There is a tryptophan on the surface of this target, in a helix, with a methionine nearby from a loop. That tryptophan is where I want to start, because a large, flat, greasy residue in reach of a partner is an invitation. The target is an ATPase from Pseudomonadaceae, or possibly one domain of it.

Target sequence: MKIERFEDLIDWTRDTHNLLARCMARCSDKHEETRAKWLLVYIADHERALAETIDKIEKHADPKALHTWIYDYLARNPVLRNQACKSYDTMTVEEISLDIFLTHNQVIDLYRSLARRAEIDGARELAEDLLRLEEHETMRLAQQVNRIHEM

Facing it was a 90-residue minibinder.

Starting binder: NKEEEEEFEMRYYYLLFRLKTIIEEIKEAKENKKPGSIVYDFYYEELVKEFKSVLKQAFSLLDENNNGSDKKKKKVKKIEKKFEELVKKQ

Backbone model:
């Protein structure tokens, strides 16, 4: 898909989290190990809630920020790659954890890059806020992943 | 039978951990309130929704497993009371 304006990136981010949520939920039904099932259920719920939060933010954000052209800032970023639904049902807790954190770090890197380069105050502020949201949600995820792993 | 009891205990302590963690996250969100930030407002709103959802799961688990759950129900209710006081004062 084409990412030309800030709203396109936000749409992509929301859709990426929704895809993870659906994939993780489906795989949790098939997984045979109890802790992995619980981890997948938690991640699915977490990603779904995060996607919903991002959608609400977009609907209430300043149109000037949303319409900001960002194509040149993101030219080599992986935002254009679609996340494929992986076979999480065959992965260990450790493998699932590593994968979800790699995905979140890629999203964080995109928003960090945008926040550093955006020249329009409204767009920069929104990018910084979305960066902080993604960082904070990743920290929340890490706490629960660590608890399930230790169980 | 023993496996079922162990799974119940693991599920209970996991849900309890989630409830306690969300309480701390709500406290942090209140302390770091950013006036006029829609991102903060929606984040806080989702934390409140998540707590209520996990709370329902905890009570449902305890209602389904009636053996020895009275003490656990009291503990969950104590956490619920902490949540109510925490969100009562905006």

The structures you'll hear about, and the verdicts on them, were all computed; nobody measured an affinity.

The tryptophan is the target's W38. In the starting model, the binder's first helix crossed it with M10, R11 and Y14, and Y14 also reached the target's I148 and M151. The second helix set I38, V39 and F42 against the target's I57, H60 and L133. Around these greasy patches sat charge: the target's K56 and R140 on the positive side, D129 and E137 on the negative. Each round edited the reference, meaning the best design so far. Try calling each one before I do.

## Round 1: F17S + I22R

Both edits were in the binder's first helix. F17 lay against the target's Q144 and R147, while I22 only grazed R140.

Versus the reference, the F17S + I22R variant was probably the weaker binder, and the predicted gap was large. S17 had almost no contact left with Q144 and R147, and R22 sat near the target's R140. My inference is that two positive charges side by side were unwelcome, on top of the lost aromatic ring. The reference stayed as it was.

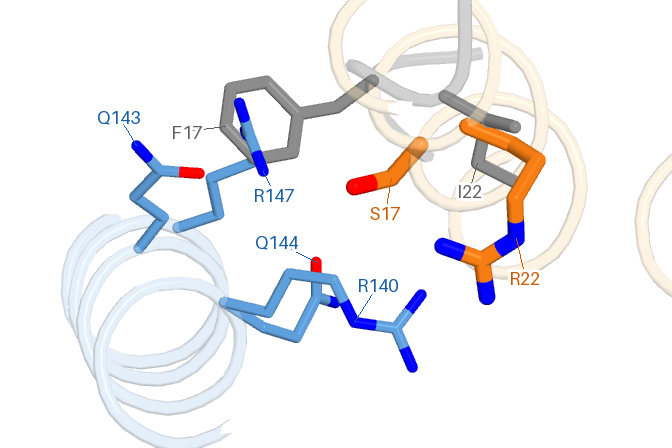
Binder edits F17S + I22R near target residues R140, Q143, Q144 and R147, with old side chains gray, new ones orange and the target's blue. Dashes in these pictures mark polar contacts in a single prediction; some don't hold up in repeat predictions, and the text doesn't count them.

## Round 2: F42Y + E46P

Now the second helix. F42 packed against the target's K56, I57 and H60. E46 paired its charge with K56, though it also sat near the target's acidic E52.

With F42Y + E46P, the association with the target seemed to deteriorate, by a wide predicted margin. The model gave no trustworthy placement for the variant, so there were no new contacts to read. One likely factor is that proline carries no charge to offer K56. The reference was unchanged.

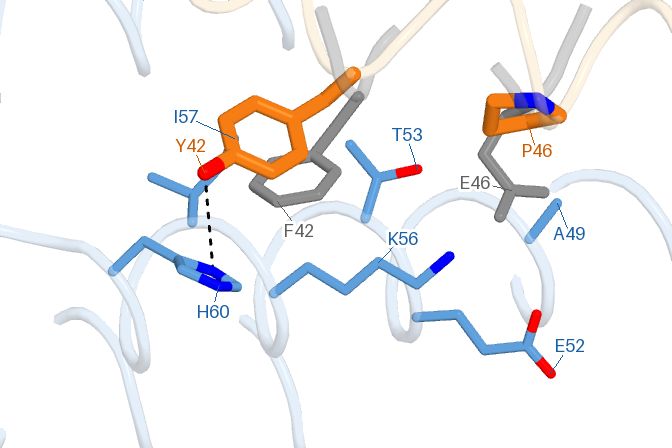
Binder edits F42Y + E46P, with target residues A49, E52, T53, K56, I57 and H60.

## Round 3: Y14V + V39N

This round touched both helices. Y14 packed on the target's W38, I148 and M151; V39 packed on I57, D129 and L133.

Honestly, the Y14V + V39N mutant looked like a big step backward in the predictions. Again the modelled position was too uncertain to interpret. A plausible reason is polarity: asparagine is a poor replacement for valine beside the target's greasy I57 and L133. Which edit did more harm, we can't say. Neither was kept.

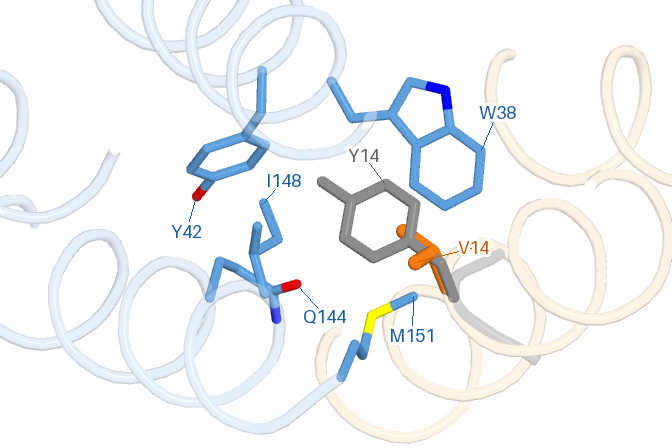
Binder edit Y14V, laid onto the earlier design's pose, with target residues W38, Y42, Q144, I148 and M151.

## Round 4: M10Q + F17P

Back to the first helix. M10 sat on the target's W38 and M151, and F17 on Q144 and R147.

Modeling suggested that, upon M10Q + F17P, the binder lost affinity for the target. Q10 still touched W38 but no longer M151, and P17 kept R147 but not Q144. Glutamine is more polar than methionine, which probably makes it a poorer neighbor for M151. The reference stood.

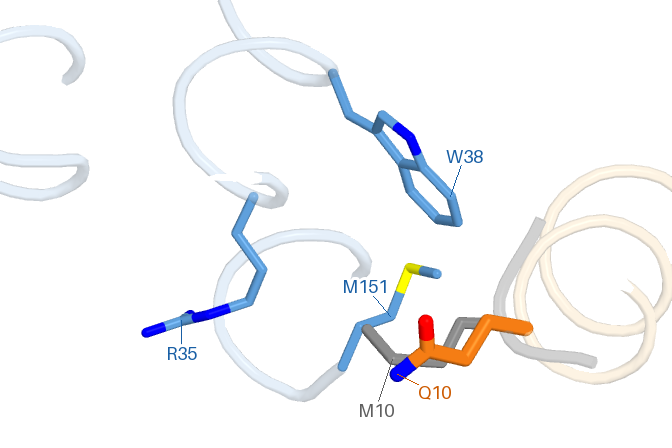
Binder edit M10Q, with target residues R35, W38 and M151.

## Round 5: R18P + K34S

R18, in the first helix, packed on the target's Y42. K34, in the loop between the helices, formed a salt bridge with the target's D129.

Versus the reference, the R18P + K34S variant was probably the weaker binder. P18 shifted to the target's Q144, and S34 had no lasting contact. Elsewhere, the binder's E25 lost its salt bridge with R140, while its Y43 gained a hydrogen bond to E137. The likeliest cost is charge: serine can't answer D129 as lysine did. The edits were dropped.

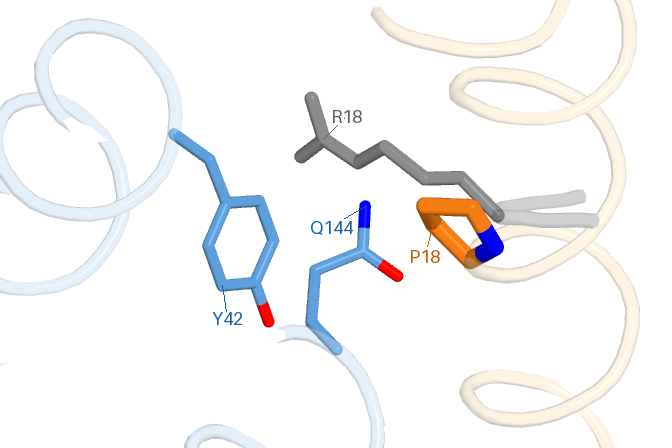
Binder edit R18P, with target residues Y42 and Q144.

## Round 6: R18D + Y43H

R18 came up again, still resting on the target's Y42. Its companion, Y43 in the second helix, packed on the target's L133, E137 and R140.

With R18D + Y43H, the association with the target seemed to improve, according to the prediction. D18 now lay against Q144. H43 kept L133 and E137, added a hydrogen bond to E137 and let go of R140. The binder's Y14 and F17 also picked up neighbors, Y42 and Q144 for the first, Q143 for the second. There were losses too: E25 no longer bridged to R140, nor E46 to K56. The polar link from H43 to the acidic E137 may have helped, but the two edits came together, so neither gets the credit.

Both carried forward, so the reference now had D18 and H43.

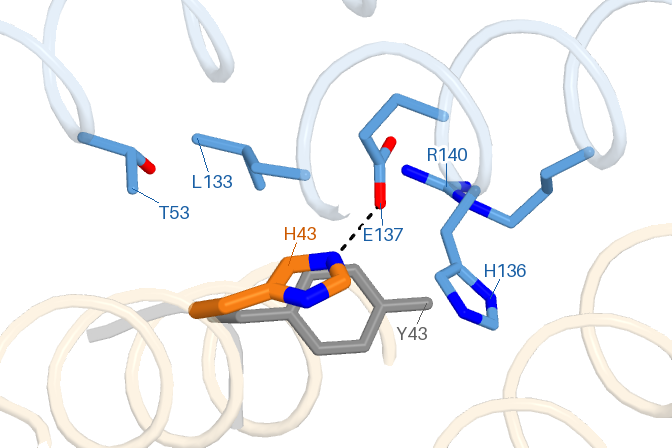
Binder edit Y43H, with target residues T53, L133, H136, E137 and R140.

## Round 7: K34Y + E46R

K34 still held its salt bridge with the target's D129. E46 now packed on A49, with the acidic E52 close by.

Honestly, the K34Y + E46R mutant looked like a step backward, as predicted. Y34 barely reached the target's R132. R46 kept A49 and gained a salt bridge with E137, but it also came close to the positive R140, and H43 lost its contacts with E137. As with serine earlier, the likely problem at 34 is that the new side chain has no positive charge for D129. The reference kept D18 and H43, without these edits.

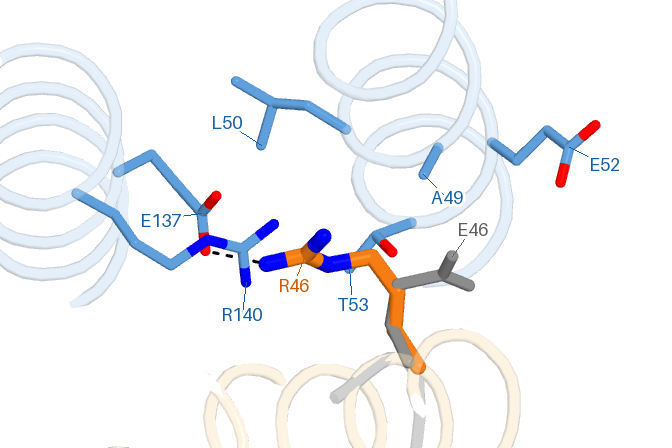
Binder edit E46R, with target residues A49, L50, E52, T53, E137 and R140.

## Round 8: R11V + F42Y

R11 packed on the target's W38. F42 packed on K56, I57 and H60, and F42Y was back, this time with a different partner.

Modeling suggested that, upon R11V + F42Y, the binder lost affinity for the target, and lost a lot. Yet V11 still touched W38, and the new tyrosine kept all three of its neighbors and even gained a hydrogen bond to H60. The contacts at the edited sites don't explain the drop, and I won't invent a reason. The reference didn't move.

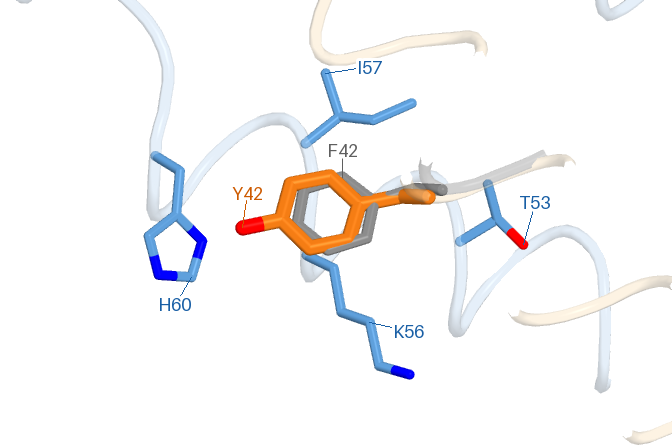
Binder edit F42Y, with target residues T53, K56, I57 and H60.

## Round 9: Y14K + F17P

In the reference, Y14 packed on the target's Y42, Q144, I148 and M151, and its backbone made a hydrogen bond to Q144. F17 packed on Q143, Q144 and R147.

Versus the reference, the Y14K + F17P variant was probably the weaker binder, with a large predicted loss. K14 turned to the target's W38 and Y42, with a hydrogen bond to the backbone of W38. It gave up I148 and M151. P17 kept only R147. A charged lysine is probably a poor stand-in where the target offers greasy I148 and M151. Neither edit was kept.

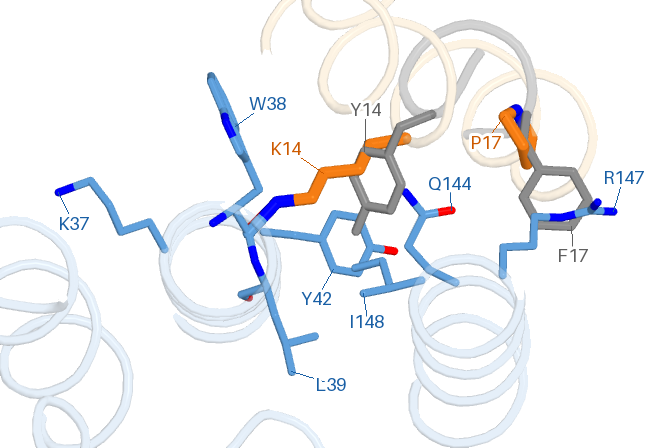
Binder edits Y14K + F17P, with target residues K37, W38, L39, Y42, Q144, R147 and I148.

## Round 10: E25K + K49Q

E25 made only marginal contact with the target's H136 and R140. K49 had a salt bridge with E52, despite sitting near the positive K56.

With E25K + K49Q, the association with the target seemed to deteriorate, and the predicted drop was large. No reliable arrangement came out of the model. The charges suggest a reason: a lysine at 25 would bring a positive group toward the target's R140. The reference remained.

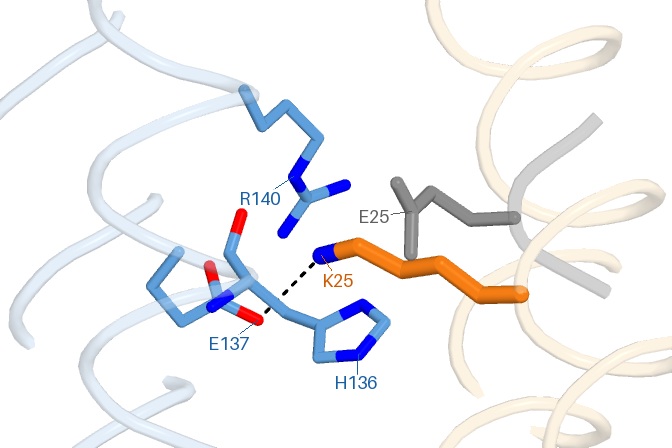
Binder edit E25K, with target residues H136, E137 and R140.

## Round 11: M10Q + E25D

M10 was touching the target's R35, W38 and M151. E25 was still marginal at H136 and R140.

Honestly, the M10Q + E25D mutant looked like a step backward in the predictions. Q10 held W38 and M151 but lost R35. D25 gained a salt bridge with R140, while sitting near the acidic E137. That gain evidently didn't rescue the pair. A fair inference is that polar glutamine suits the W38 and M151 surface less well than methionine. The reference kept M10 and E25.

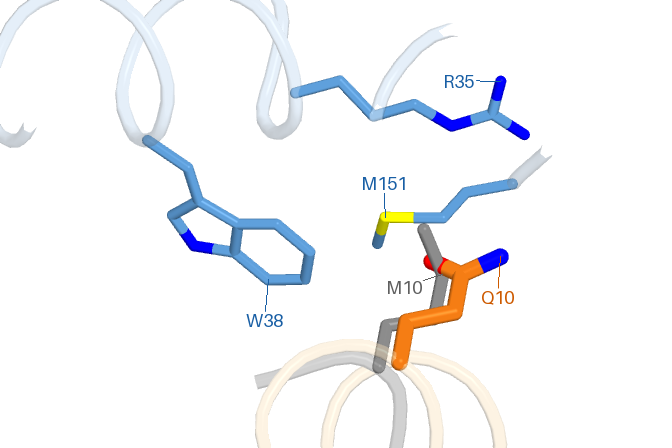
Binder edit M10Q, with target residues R35, W38 and M151.

## Round 12: I38V + H43Y

I38 packed on the target's I57, H60 and A61. H43 had its contacts with L133 and E137, including the hydrogen bond, and here it went back to tyrosine.

Modeling suggested that, upon I38V + H43Y, the binder lost affinity for the target. Y43 reproduced every contact of the histidine. V38, though, touched only H60. Valine is smaller than isoleucine, so the lost reach to I57 and A61 is a likely contributor. The reference was retained.

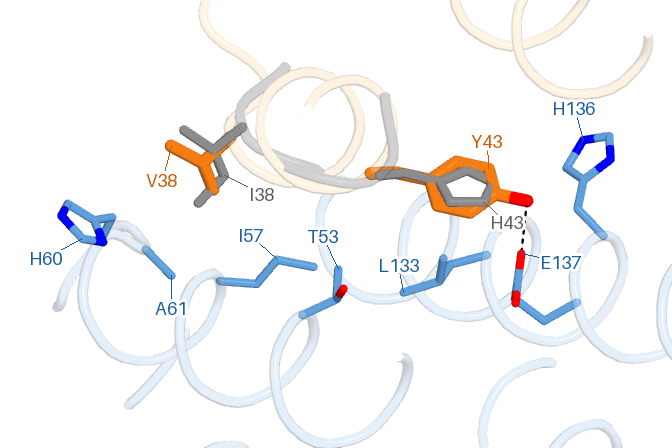
Binder edits I38V + H43Y, with target residues T53, I57, H60, A61, L133, H136 and E137.

## Round 13: E45D + L47V

Two trims in the second helix. E45 formed a salt bridge with the target's K56; L47 only brushed E137 and R140.

Versus the reference, the E45D + L47V variant was probably the weaker binder, by a large predicted margin. Its modelled placement couldn't be trusted. Aspartate keeps the charge but is shorter, so it may reach K56 less well. Both edits were left behind.

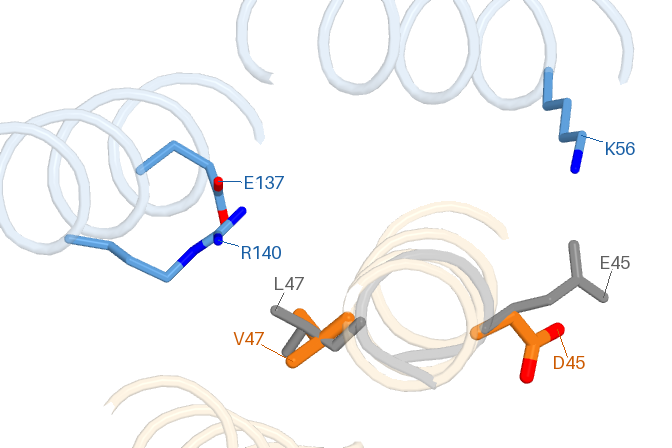
Binder edits E45D + L47V, laid onto the earlier design's pose, with target residues K56, E137 and R140.

## Round 14: F42Y + L47W

F42 still sat on the target's K56, I57 and H60, and L47 still brushed E137 and R140.

With F42Y + L47W, the association with the target seemed to deteriorate, again heavily by prediction. There was no dependable pose to inspect. Tryptophan is far bulkier than leucine and may not have fitted there, though F42Y could equally be at fault. The reference held its place.

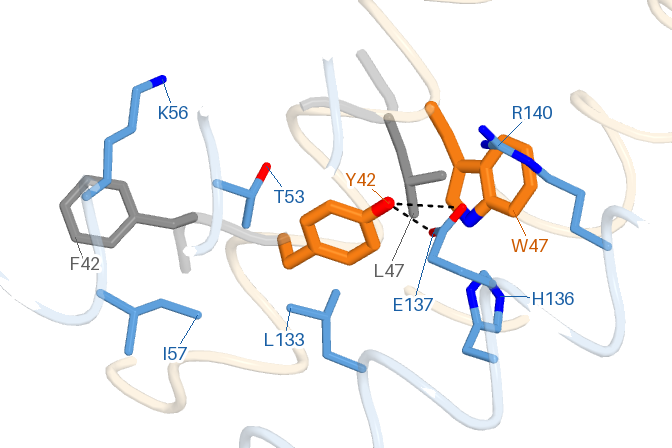
Binder edits F42Y + L47W, with target residues T53, K56, I57, L133, H136, E137 and R140.

## Round 15: S37Y + H43F

S37, in the loop, made a hydrogen bond to the target's D129. H43 made one to E137 and packed on L133.

Honestly, the S37Y + H43F mutant looked like a large step backward in the modelling. Its position against the target was left unresolved. Phenylalanine's side chain can't hydrogen-bond to E137, which is a reasonable suspect. The reference went on unchanged.

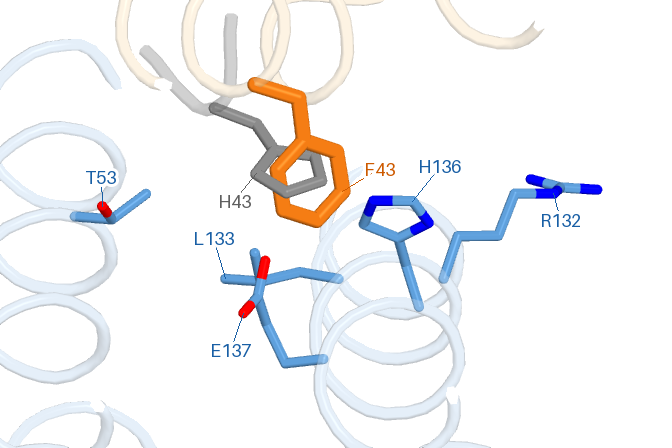
Binder edit H43F, with target residues T53, R132, L133, H136 and E137.

## Round 16: T21V + F42R

T21 packed on the target's R140, and F42 on K56, I57 and H60.

Modeling suggested that, upon T21V + F42R, the binder lost affinity for the target, by a wide margin. The model offered no placement worth reading. Arginine would swap a greasy ring for a positive charge near the target's K56, a likely source of trouble. The reference still carried only D18 and H43 as changes from the start.

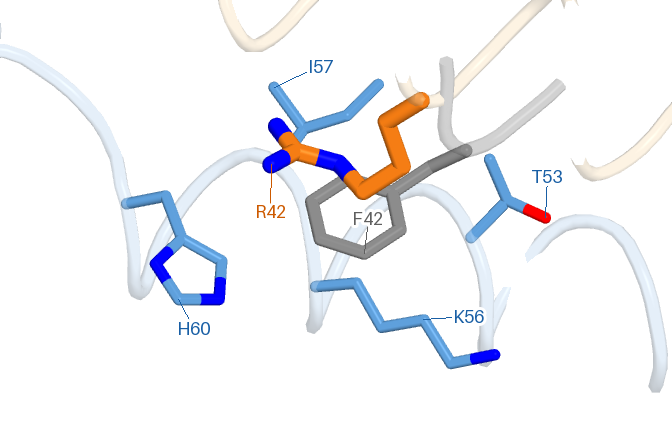
Binder edit F42R, with target residues T53, K56, I57 and H60.

## Round 17: Y14L + F51Y

Y14 packed on the target's Y42, Q144, I148 and M151, with its backbone hydrogen-bonded to Q144. F51, in the second helix, had no lasting contact with the target.

Versus the reference, the Y14L + F51Y variant was probably the stronger binder, and the predicted gain was large. L14 kept the backbone hydrogen bond and its hold on I148 and M151, while giving up Y42 and the packing on Q144. Y51 still touched nothing steadily. Around them, the binder's E7 gained a hydrogen bond to W38, M10 reached T34, and D18 moved from Q144 to Y42. Leucine is wholly greasy, which plausibly suits I148 and M151, but F51Y came along and its share is unknown.

Both edits were kept, joining D18 and H43.

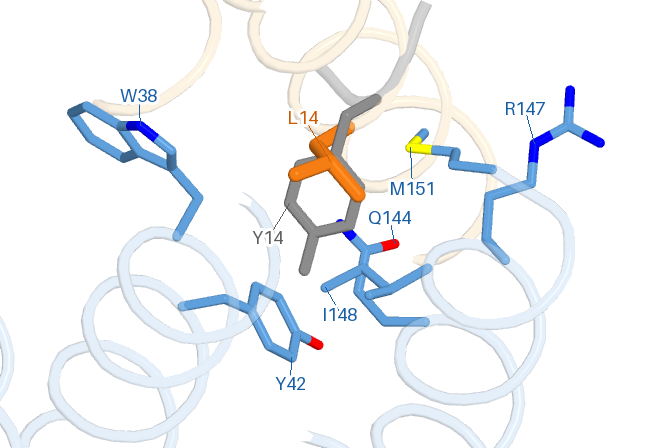
Binder edit Y14L, with target residues W38, Y42, Q144, R147, I148 and M151.

## What this target wants

That was the overall best design, predicted to be far better than the start. It carries Y14L, R18D, Y43H and F51Y.

Final binder: NKEEEEEFEMRYYLLLFDLKTIIEEIKEAKENKKPGSIVYDFHYEELVKEYKSVLKQAFSLLDENNNGSDKKKKKVKKIEKKFEELVKKQ

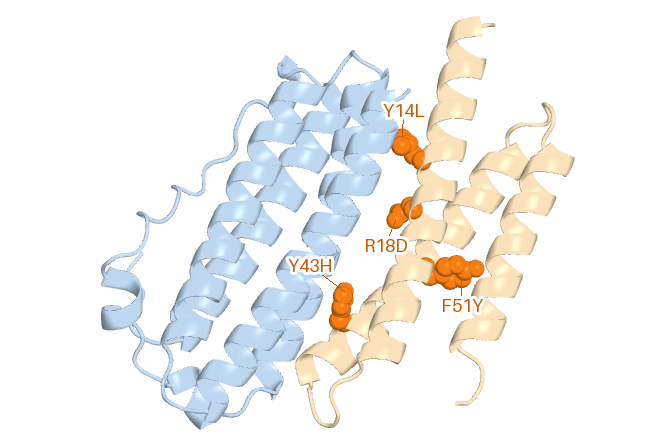
The whole final complex, target pale blue and binder pale orange, with the side chains that differ from the start as orange spheres.

So what do the predictions favor? On the binder's first helix, greasy side chains over the target's W38, I148 and M151. Methionine at 10 outlasted glutamine twice, each time in company. At 14, leucine came with the large gain; valine and lysine came with large losses, so being greasy may not be enough there. Keep an aromatic at 17, since serine and proline both arrived with losses. At 18, aspartate was in a winning pair, and in the final model it bridges to the target's R140.

On the second helix, keep phenylalanine at 42, against K56, I57 and H60. Tyrosine failed in three pairs and arginine in one, even though tyrosine once kept every contact. Isoleucine at 38 and valine at 39 look worth keeping beside I57. Histidine at 43 fits next to L133 and E137, though no round tested it alone.

Then match the charges: lysine at 34 for D129, glutamate at 45 for K56, lysine at 49 for E52. Be wary of new positive charge near R140 or K56, and of proline within the helices. All of these lessons come from paired edits, so the surest next step would be to take the pairs apart.